Designing a nanobody against the TnpV protein of Enterococcus casseliflavus

The target, TnpV: MKKQSEENMKEKNLSSDLFNDQVLTEYGIMAAEYLQANNPMTFEMKLMQGELMDYLLKKEAWAIEMEIETFKKLKKEVKEPTTINILESEQHNKNLLSQAKEITQEILLNSLPTRPMNLNQDPFST

The starting binder, a nanobody: QVQLQESGGGLVQPGGSLRLSCAASGRTFSIDKTSWFRQAPGKEREFVAVAIGANGLQFYADSVQGRFTVSRDDAKNTVYLQMNSLKPEDTAVYYCAINDNSRPKYQFRYWGQGTQVTVSS

Co-folded model of the target and the binder:
């Protein structure tokens, strides 16, 4: 059985990420997976040039800021419950955060250099 | 098979208005999640607006907030971008993007050819 080999691989990957100070989270992983699936040539080119991690970290940081700003905007625009109830207030905030994440995901994925039909001027290519 | 067509661009003076249309067809096609982006020559592609869900959840870039409005006509399967108080800085090719319902969420999207908007005196 290769159970110990798999755990050793996981430990090595975690240790490498910590030593490099470069760890992707939700948005960075989402961006990586989407780019690899929809523009594998650009993904591999950035990987070979050693630019992929820096690119993904910048996209992730941008997306995190976008989520925070989106959440703040939604809180201003969506009426809060009139009844002061901790459970209702917490559910309202969870709903707004979920909406902010969905908006941010849409914007993030559309900002990646994919090849939509007839789009020749993707600023993220080259 | 998704077929996407953007239209409604043109030349307009500053302060003017235009309405862009994004019509899509296809049995697996949906306008429940649509986005508008723009790109000026020599510049990076810029987010403009996104609309999510039948409840009309909308979000705009700060540069267009209060001037641009997204709407939809479910009977025509069409999304609109109403652009008011146009500025020279709004000059760009405008694109809409939609999800491909025949694939897992967010894995494949379609973009049209774009429609040119030029704001000049």
């Amino acid at each position: 059985m290769k159970k110990q080999s798999e755990e050793n691989m996981k430990e090595k990957n975690l240790s490498s990420d910590l030593f490099n100070d470069q760890v992707l989270t939700e948005y960075g992983i989402m961006a990586a997976e989407y780019l690899q699936a929809n523009n594998p040539m650009t993904f591999e080119m950035k990987l070979m040039q050693g630019e992929l991690m820096d690119y993904l970290l910048k996209k992730e940081a941008w997306a995190i800021e976008m989520e925070i700003e989106t959440f703040k905007k939604l809180k201003k625009e969506v009426k809060e419950p009139t009844t002061i109830n901790i459970l209702e207030s917490e559910q309202h905030n969870k709903n707004l955060l979920s909406q902010a994440k969905e908006i941010t995901q849409e914007i993030l994925l559309n900002s990646l250099p994919t090849r939509p039909m007839n789009l020749n001027q993707d600023p993220f290519s080259t | 098979q998704v077929q996407l067509q953007e239209s409604g661009g043109g030349l307009v003076q500053p302060g003017g208005s235009l309405r862009l249309s994004c019509a899509a067809s296809g049995r697996t096609f949906s306008i429940d999640k649509t986005s508008w982006f723009r790109q000026a020559p020599g510049k990076e592609r810029e987010f403009v607006a996104v609309a999510i869900g039948a409840n009309g959840l909308q979000f705009y870039a700060d540069s267009v907030q209060g001037r641009f409005t997204v709407s939809r006509d479910d009977a025509k399967n069409t999304v609109y971008l109403q652009m008011n108080s146009l500025k020279p800085e709004d000059t760009a090719v405008y694109y809409c993007a939609i999800n491909d319902n025949s694939r897992p969420k967010y894995q494949f999207r379609y973009w049209g050819q774009g429609t040119q908007v030029t704001v000049s005196s």

Residues are numbered sequentially along each chain, not by an antibody scheme. Every structure and outcome here is computed, not measured.

The site is mostly helical. The binder's CDR2 loop lays I52, L57 and F59 against target I103, with F59 also reaching target M66, T70, K73 and I107. Binder K33 and R109 form salt bridges with target E102 and E106, respectively, while framework residues F37 and W111 rest against target N110. Each trial modifies the best design so far, called the baseline.

1. The binder receives S35R+L57F+F108Y, and the predicted outcome is a steep decline in binding. Binder S35 hydrogen-bonds to target N110, L57 touches target Q99 and I103, and F108 has no steady partner. Bulkier side chains at 35 and 57 may crowd the interface, but the variant cannot be placed reliably, so its contacts are unknown.

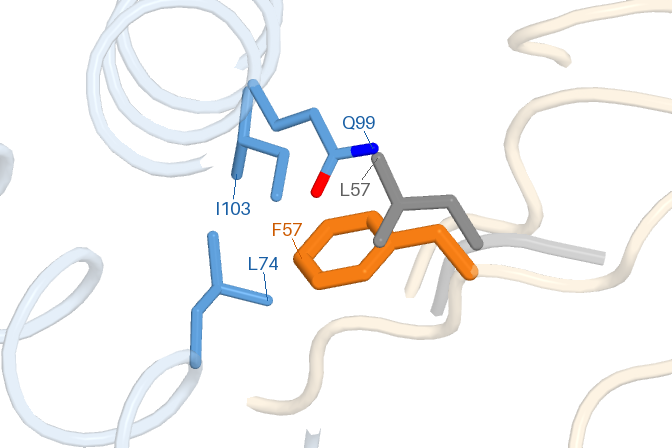
L57F is overlaid on the earlier pose near target L74, Q99 and I103, with the old side chain gray, the new one orange and target residues blue. Only one of the repeated predictions is pictured each time, with dashes for its possible hydrogen bonds; the text counts only contacts that most of the models share.

2. The way I read the prediction, S35K+L57M+F59P is a loss for binding. Proline removes the F59 ring that spans target M66, T70, K73, I103 and I107, and it restricts the backbone. A long cation again replaces the binder's small S35. Either could be responsible, though no dependable structure emerges to tell us.

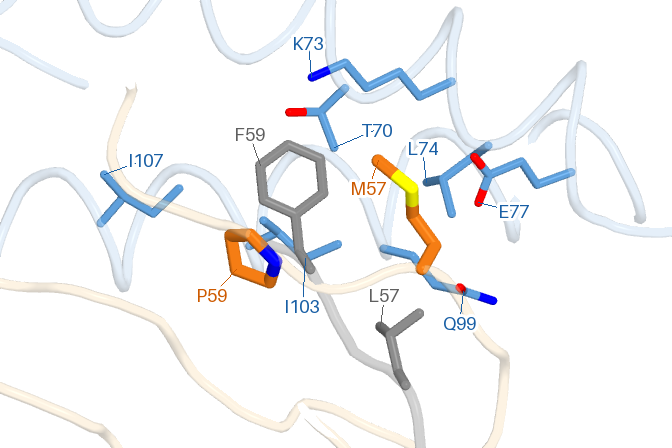
F59P and L57M appear with target T70, K73, L74, E77, Q99, I103 and I107.

3. Were the binder to take on S35R+F59Q+Q107F, the expected result would be a large loss of binding. Glutamine offers a polar amide to the largely nonpolar patch under binder F59. Binder Q107 bonds to target N38 through its backbone, which phenylalanine could in principle preserve. Positions 35 and 59 therefore seem likelier culprits, but the binding mode is unresolved.

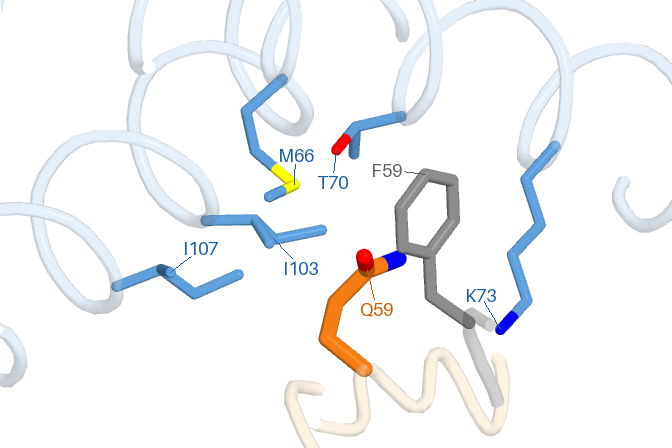
F59Q is shown among target M66, T70, K73, I103 and I107.

4. With L57Q+F59G+Y106R, binding is expected to fall far below the baseline. Binder L57 and F59 cover target I103, and Y106 leans on target L109. The replacements strip hydrophobic surface from all these positions, which plausibly explains why the variant finds no convincing placement.

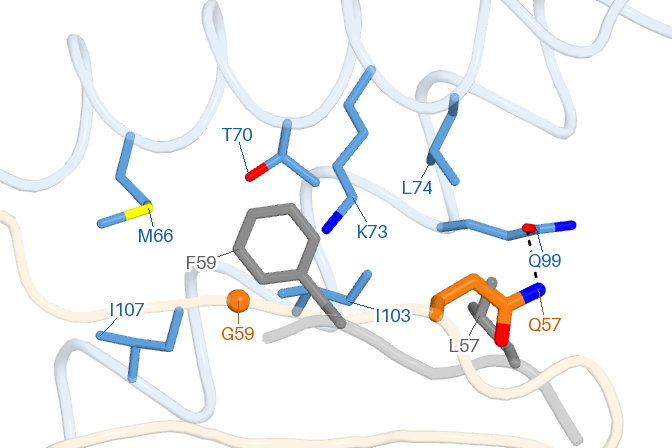
F59G and L57Q are drawn with target M66, T70, K73, L74, Q99, I103 and I107.

5. Introduced into the baseline, L57I+R103Y produces a predicted gain in binding. The binder shifts, and position 57 leaves target Q99 and I103 for L74 and E77. Y103 grazes target P123, whereas R103 has no steady contact. Binder K33 takes over from R109 in pairing with target E106, E44 hydrogen-bonds to target Y55, and F108 meets target N110 as R109 loses its bond there. The benefit may come from this broad resettling. Both replacements carry forward.

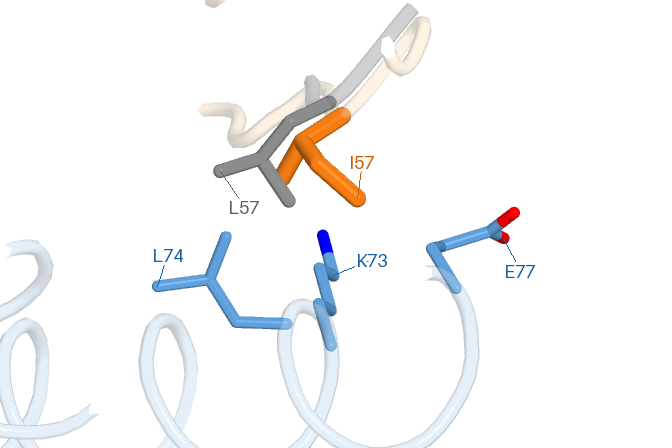
L57I appears beside target K73, L74 and E77, with the old binder overlaid on the new pose.

6. In silico, I57V+Y103F+R109E should lower affinity. The pose moves, and the shorter V57 touches target T70 and K73 instead of L74 and E77. Position 103 loses its glancing contact, and binder R45 loses a hydrogen bond to the backbone of target L112. Position 109 has no steady partner before or after, so the contacts do not reveal what its charge reversal does.

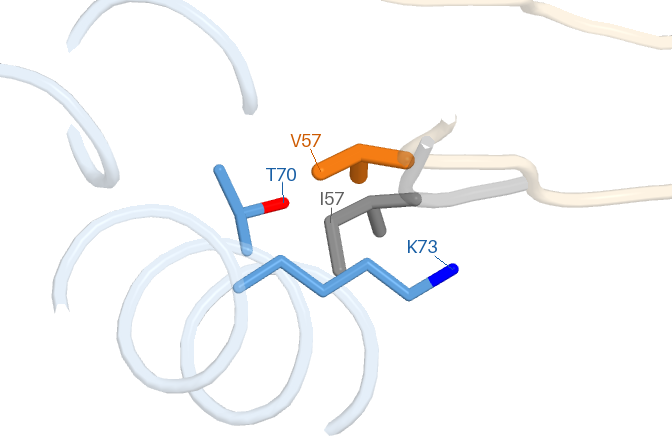
I57V appears beside target T70 and K73, with the old binder overlaid on the new pose.

7. The replacements are I57Y+K105L+Y106R, and the computed outcome is a severe decline in binding. Tyrosine may be too large where binder I57 meets target L74 and E77. Arginine removes the Y106 ring, which lies on target Q105 and L109 and hydrogen-bonds to the former. Binder K105 has no lasting contact to lose. The variant's position is too uncertain to test these explanations.

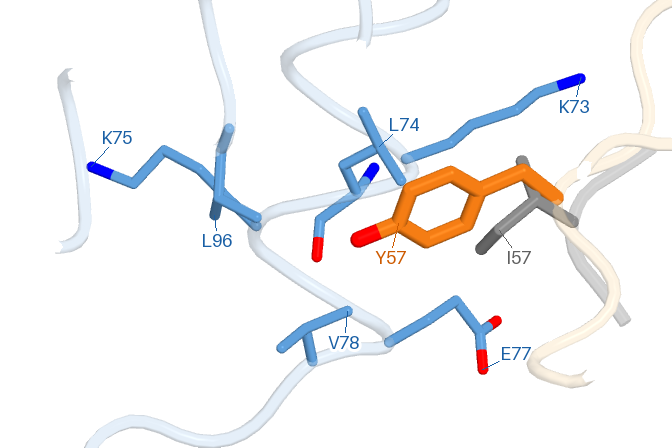
I57Y is overlaid on the earlier pose among target K73, L74, K75, E77, V78 and L96.

8. As I see it, I52V+Y103S+Y106P is a predicted loss for binding. V52 keeps the contact with target I103, but S103 no longer brushes target P123. P106 still touches target Q105, yet gives up the hydrogen bond and the contact with target L109. Binder E44 also loses a salt bridge to target K46. New contacts from binder K33 and R45 apparently cannot compensate.

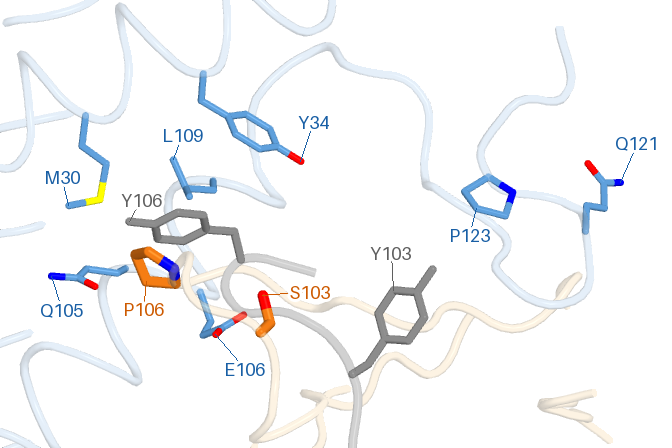
Y106P and Y103S are shown with target M30, Y34, Q105, E106, L109, Q121 and P123.

9. Were the binder to carry N55I+I57K, modelled binding would drop sharply. Binder N55 has no regular partner, while I57 rests on target L74 and E77. Lysine might seem a good match for that glutamate, but no trustworthy complex supports the pairing. Losing a branched hydrophobic side chain at 57, or exposing one at 55, could be the cost.

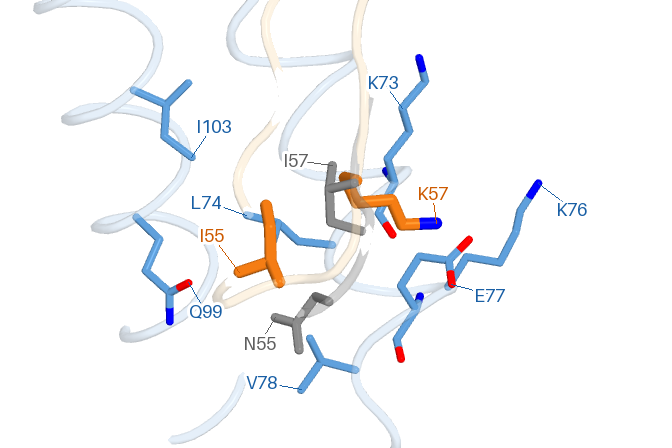
I57K and N55I are overlaid on the earlier pose near target K73, L74, K76, E77, V78, Q99 and I103.

10. Once R27I+N99K+R109Q is in place, binding is expected to rise far above the baseline. Where binder N99 only skims target E106, K99 lies against it and forms a salt bridge. Position 109, previously unengaged, now contacts target M117 and L119, with a backbone-to-backbone hydrogen bond to the latter. Binder R45 adds contacts to target T114 and P116, while I27 stays off the interface. Charge pairing and a closer hold on this loop probably outweigh the costs, including lost packing on target M66 and I107 and the approach of binder D32 to the likewise acidic target E106. All three replacements join the baseline.

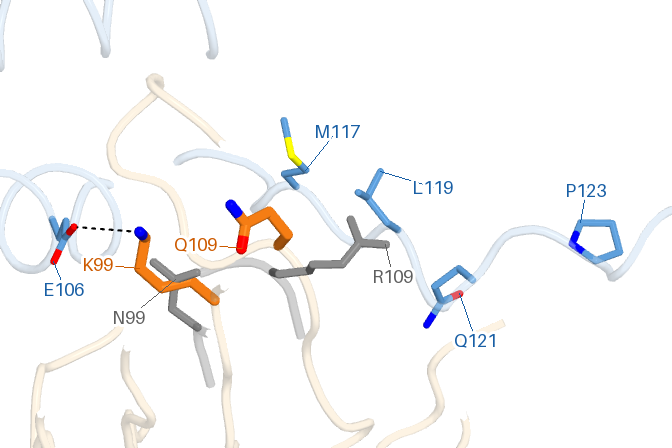
R109Q and N99K are drawn with target E106, M117, L119, Q121 and P123.

11. Added to the baseline, F59E+K105R produces a large predicted loss in binding. Binder F59 now covers target T70, K73, L74 and I103, and burying a carboxylate there would probably be costly despite the nearby lysine. K105R is a conservative replacement at a position without steady contacts. Suspicion falls on F59E, although the variant has no reliable pose.

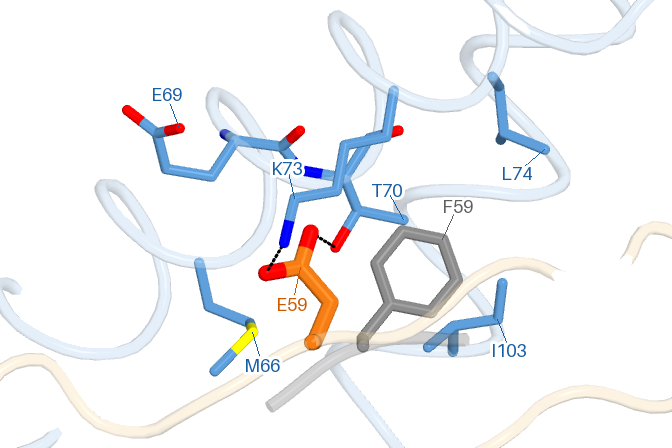
F59E is shown among target M66, E69, T70, K73, L74 and I103.

12. By computation, K99N+Y106L should greatly lower affinity. N99 makes a hydrogen bond to target E106 in place of the salt bridge. L106 keeps target Q105 and L109 but loses target M30 and E106, and the backbone hydrogen bonds from binder positions 106 and 108 to target N110 disappear. Both the charge and the ring seem useful, though their shares cannot be separated.

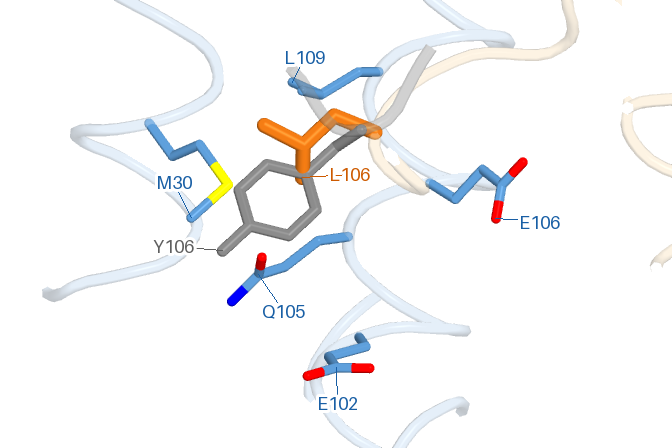
Y106L appears with target M30, E102, Q105, E106 and L109.

13. The binder is given F59T+Y103M+Y110N, and the predicted outcome is much weaker binding. The small T59 retains only target I103 from the phenylalanine's patch. M103 loses target L119, and binder N110 loses target L119 and N120. The pose shifts, adding some packing elsewhere but breaking the salt bridge from binder K33 to target E106. The aromatic rings seem to provide coverage that these substitutes cannot.

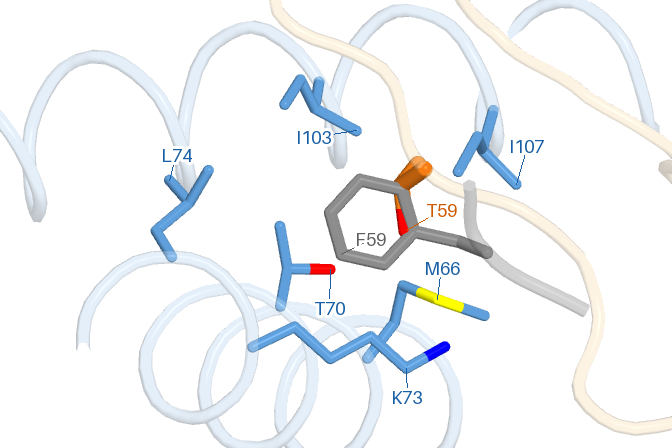
F59T is drawn beside target M66, T70, K73, L74, I103 and I107.

14. On my reading, I52V+Q58A+Q107L is a computed gain for binding. V52 still touches target I103, and A58 keeps the hydrogen bond to target K73, which needs only the binder's backbone. L107 gives up a hydrogen bond to target Y34 but stays against target Y34 and M117 and adds L109. Leucine suits these nonpolar neighbors, making it the likeliest contributor, though it is not tested alone. All three replacements are kept.

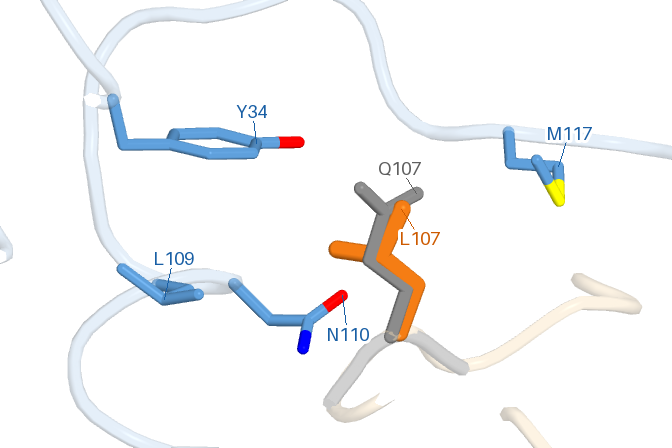
Q107L is shown among target Y34, L109, N110 and M117.

15. Were the binder to adopt V52L+Y106E, the predicted result would be a loss of binding. L52 maintains contact with target I103. Binder Y106 lies along target E102, Q105 and E106 and hydrogen-bonds to target Q105 and N110, whereas the new glutamate scarcely reaches target E106. Lost packing and repulsion from this acidic stretch are both plausible causes.

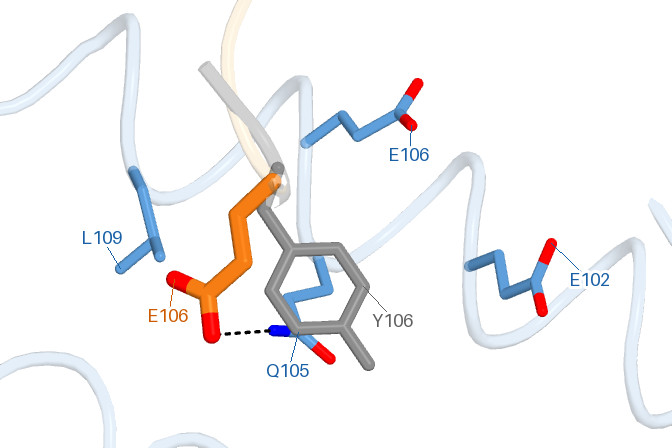
Y106E appears with target E102, Q105, E106 and L109.

16. With P104G+F108L+Y110D, binding is expected to decrease greatly from the baseline. Binder P104 touches target M117, F108 holds target N110 through packing and a backbone hydrogen bond, and Y110 covers target L119 and N120. None of the replacements keeps a steady contact. The binder shifts, and its V2 loses a backbone hydrogen bond to target N120, suggesting that these CDR3 residues together steady the interface.

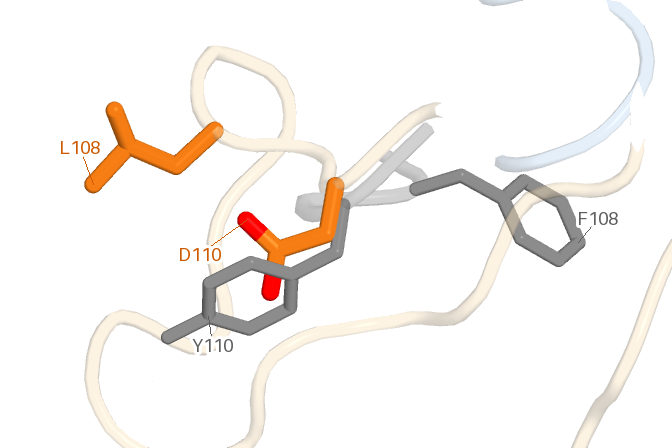
F108L and Y110D are shown with the old binder overlaid on the new pose and no target residue close enough to draw.

The best design comes from trial 14 and carries R27I+I52V+L57I+Q58A+N99K+R103Y+Q107L+R109Q. Its interface is modelled with confidence, and it is predicted to bind far better than the start.

Its sequence is: QVQLQESGGGLVQPGGSLRLSCAASGITFSIDKTSWFRQAPGKEREFVAVAVGANGIAFYADSVQGRFTVSRDDAKNTVYLQMNSLKPEDTAVYYCAIKDNSYPKYLFQYWGQGTQVTVSS

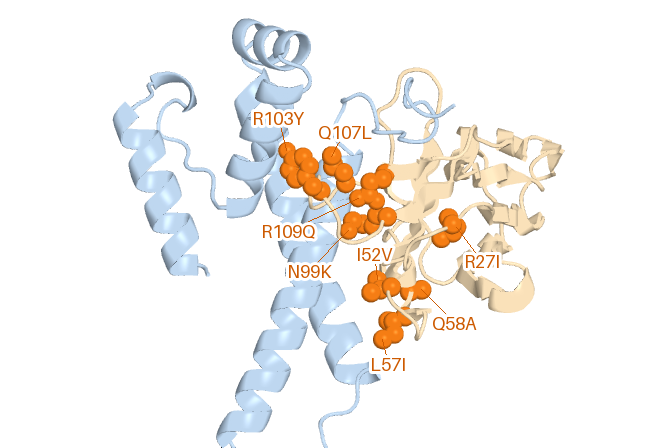
The final complex shows the target in pale blue and the binder in pale orange, with side chains that differ from the start as orange spheres.

What does this target want from a binder? Because replacements come in groups, each preference is an inference. In CDR2, the predictions favor phenylalanine at 59 over target T70, K73, L74 and I103, flanked by isoleucine at 57 and an aliphatic residue at 52. They favor lysines at 33 and 99 facing the acidic patch of target E102 and E106. In CDR3, they also favor tyrosine at 106 along that helix, leucine at 107 among target Y34, L109 and M117, and phenylalanine at 108 on target N110. Binder P104, Q109 and Y110 follow the target loop from M117 to N120, supported by framework R45 and W111.

The predictions disfavor designs that lose the ring at binder position 59 or 106, put a long cation at 35, place an aromatic or polar side chain at 57, or give up CDR3's contacts with the target loop.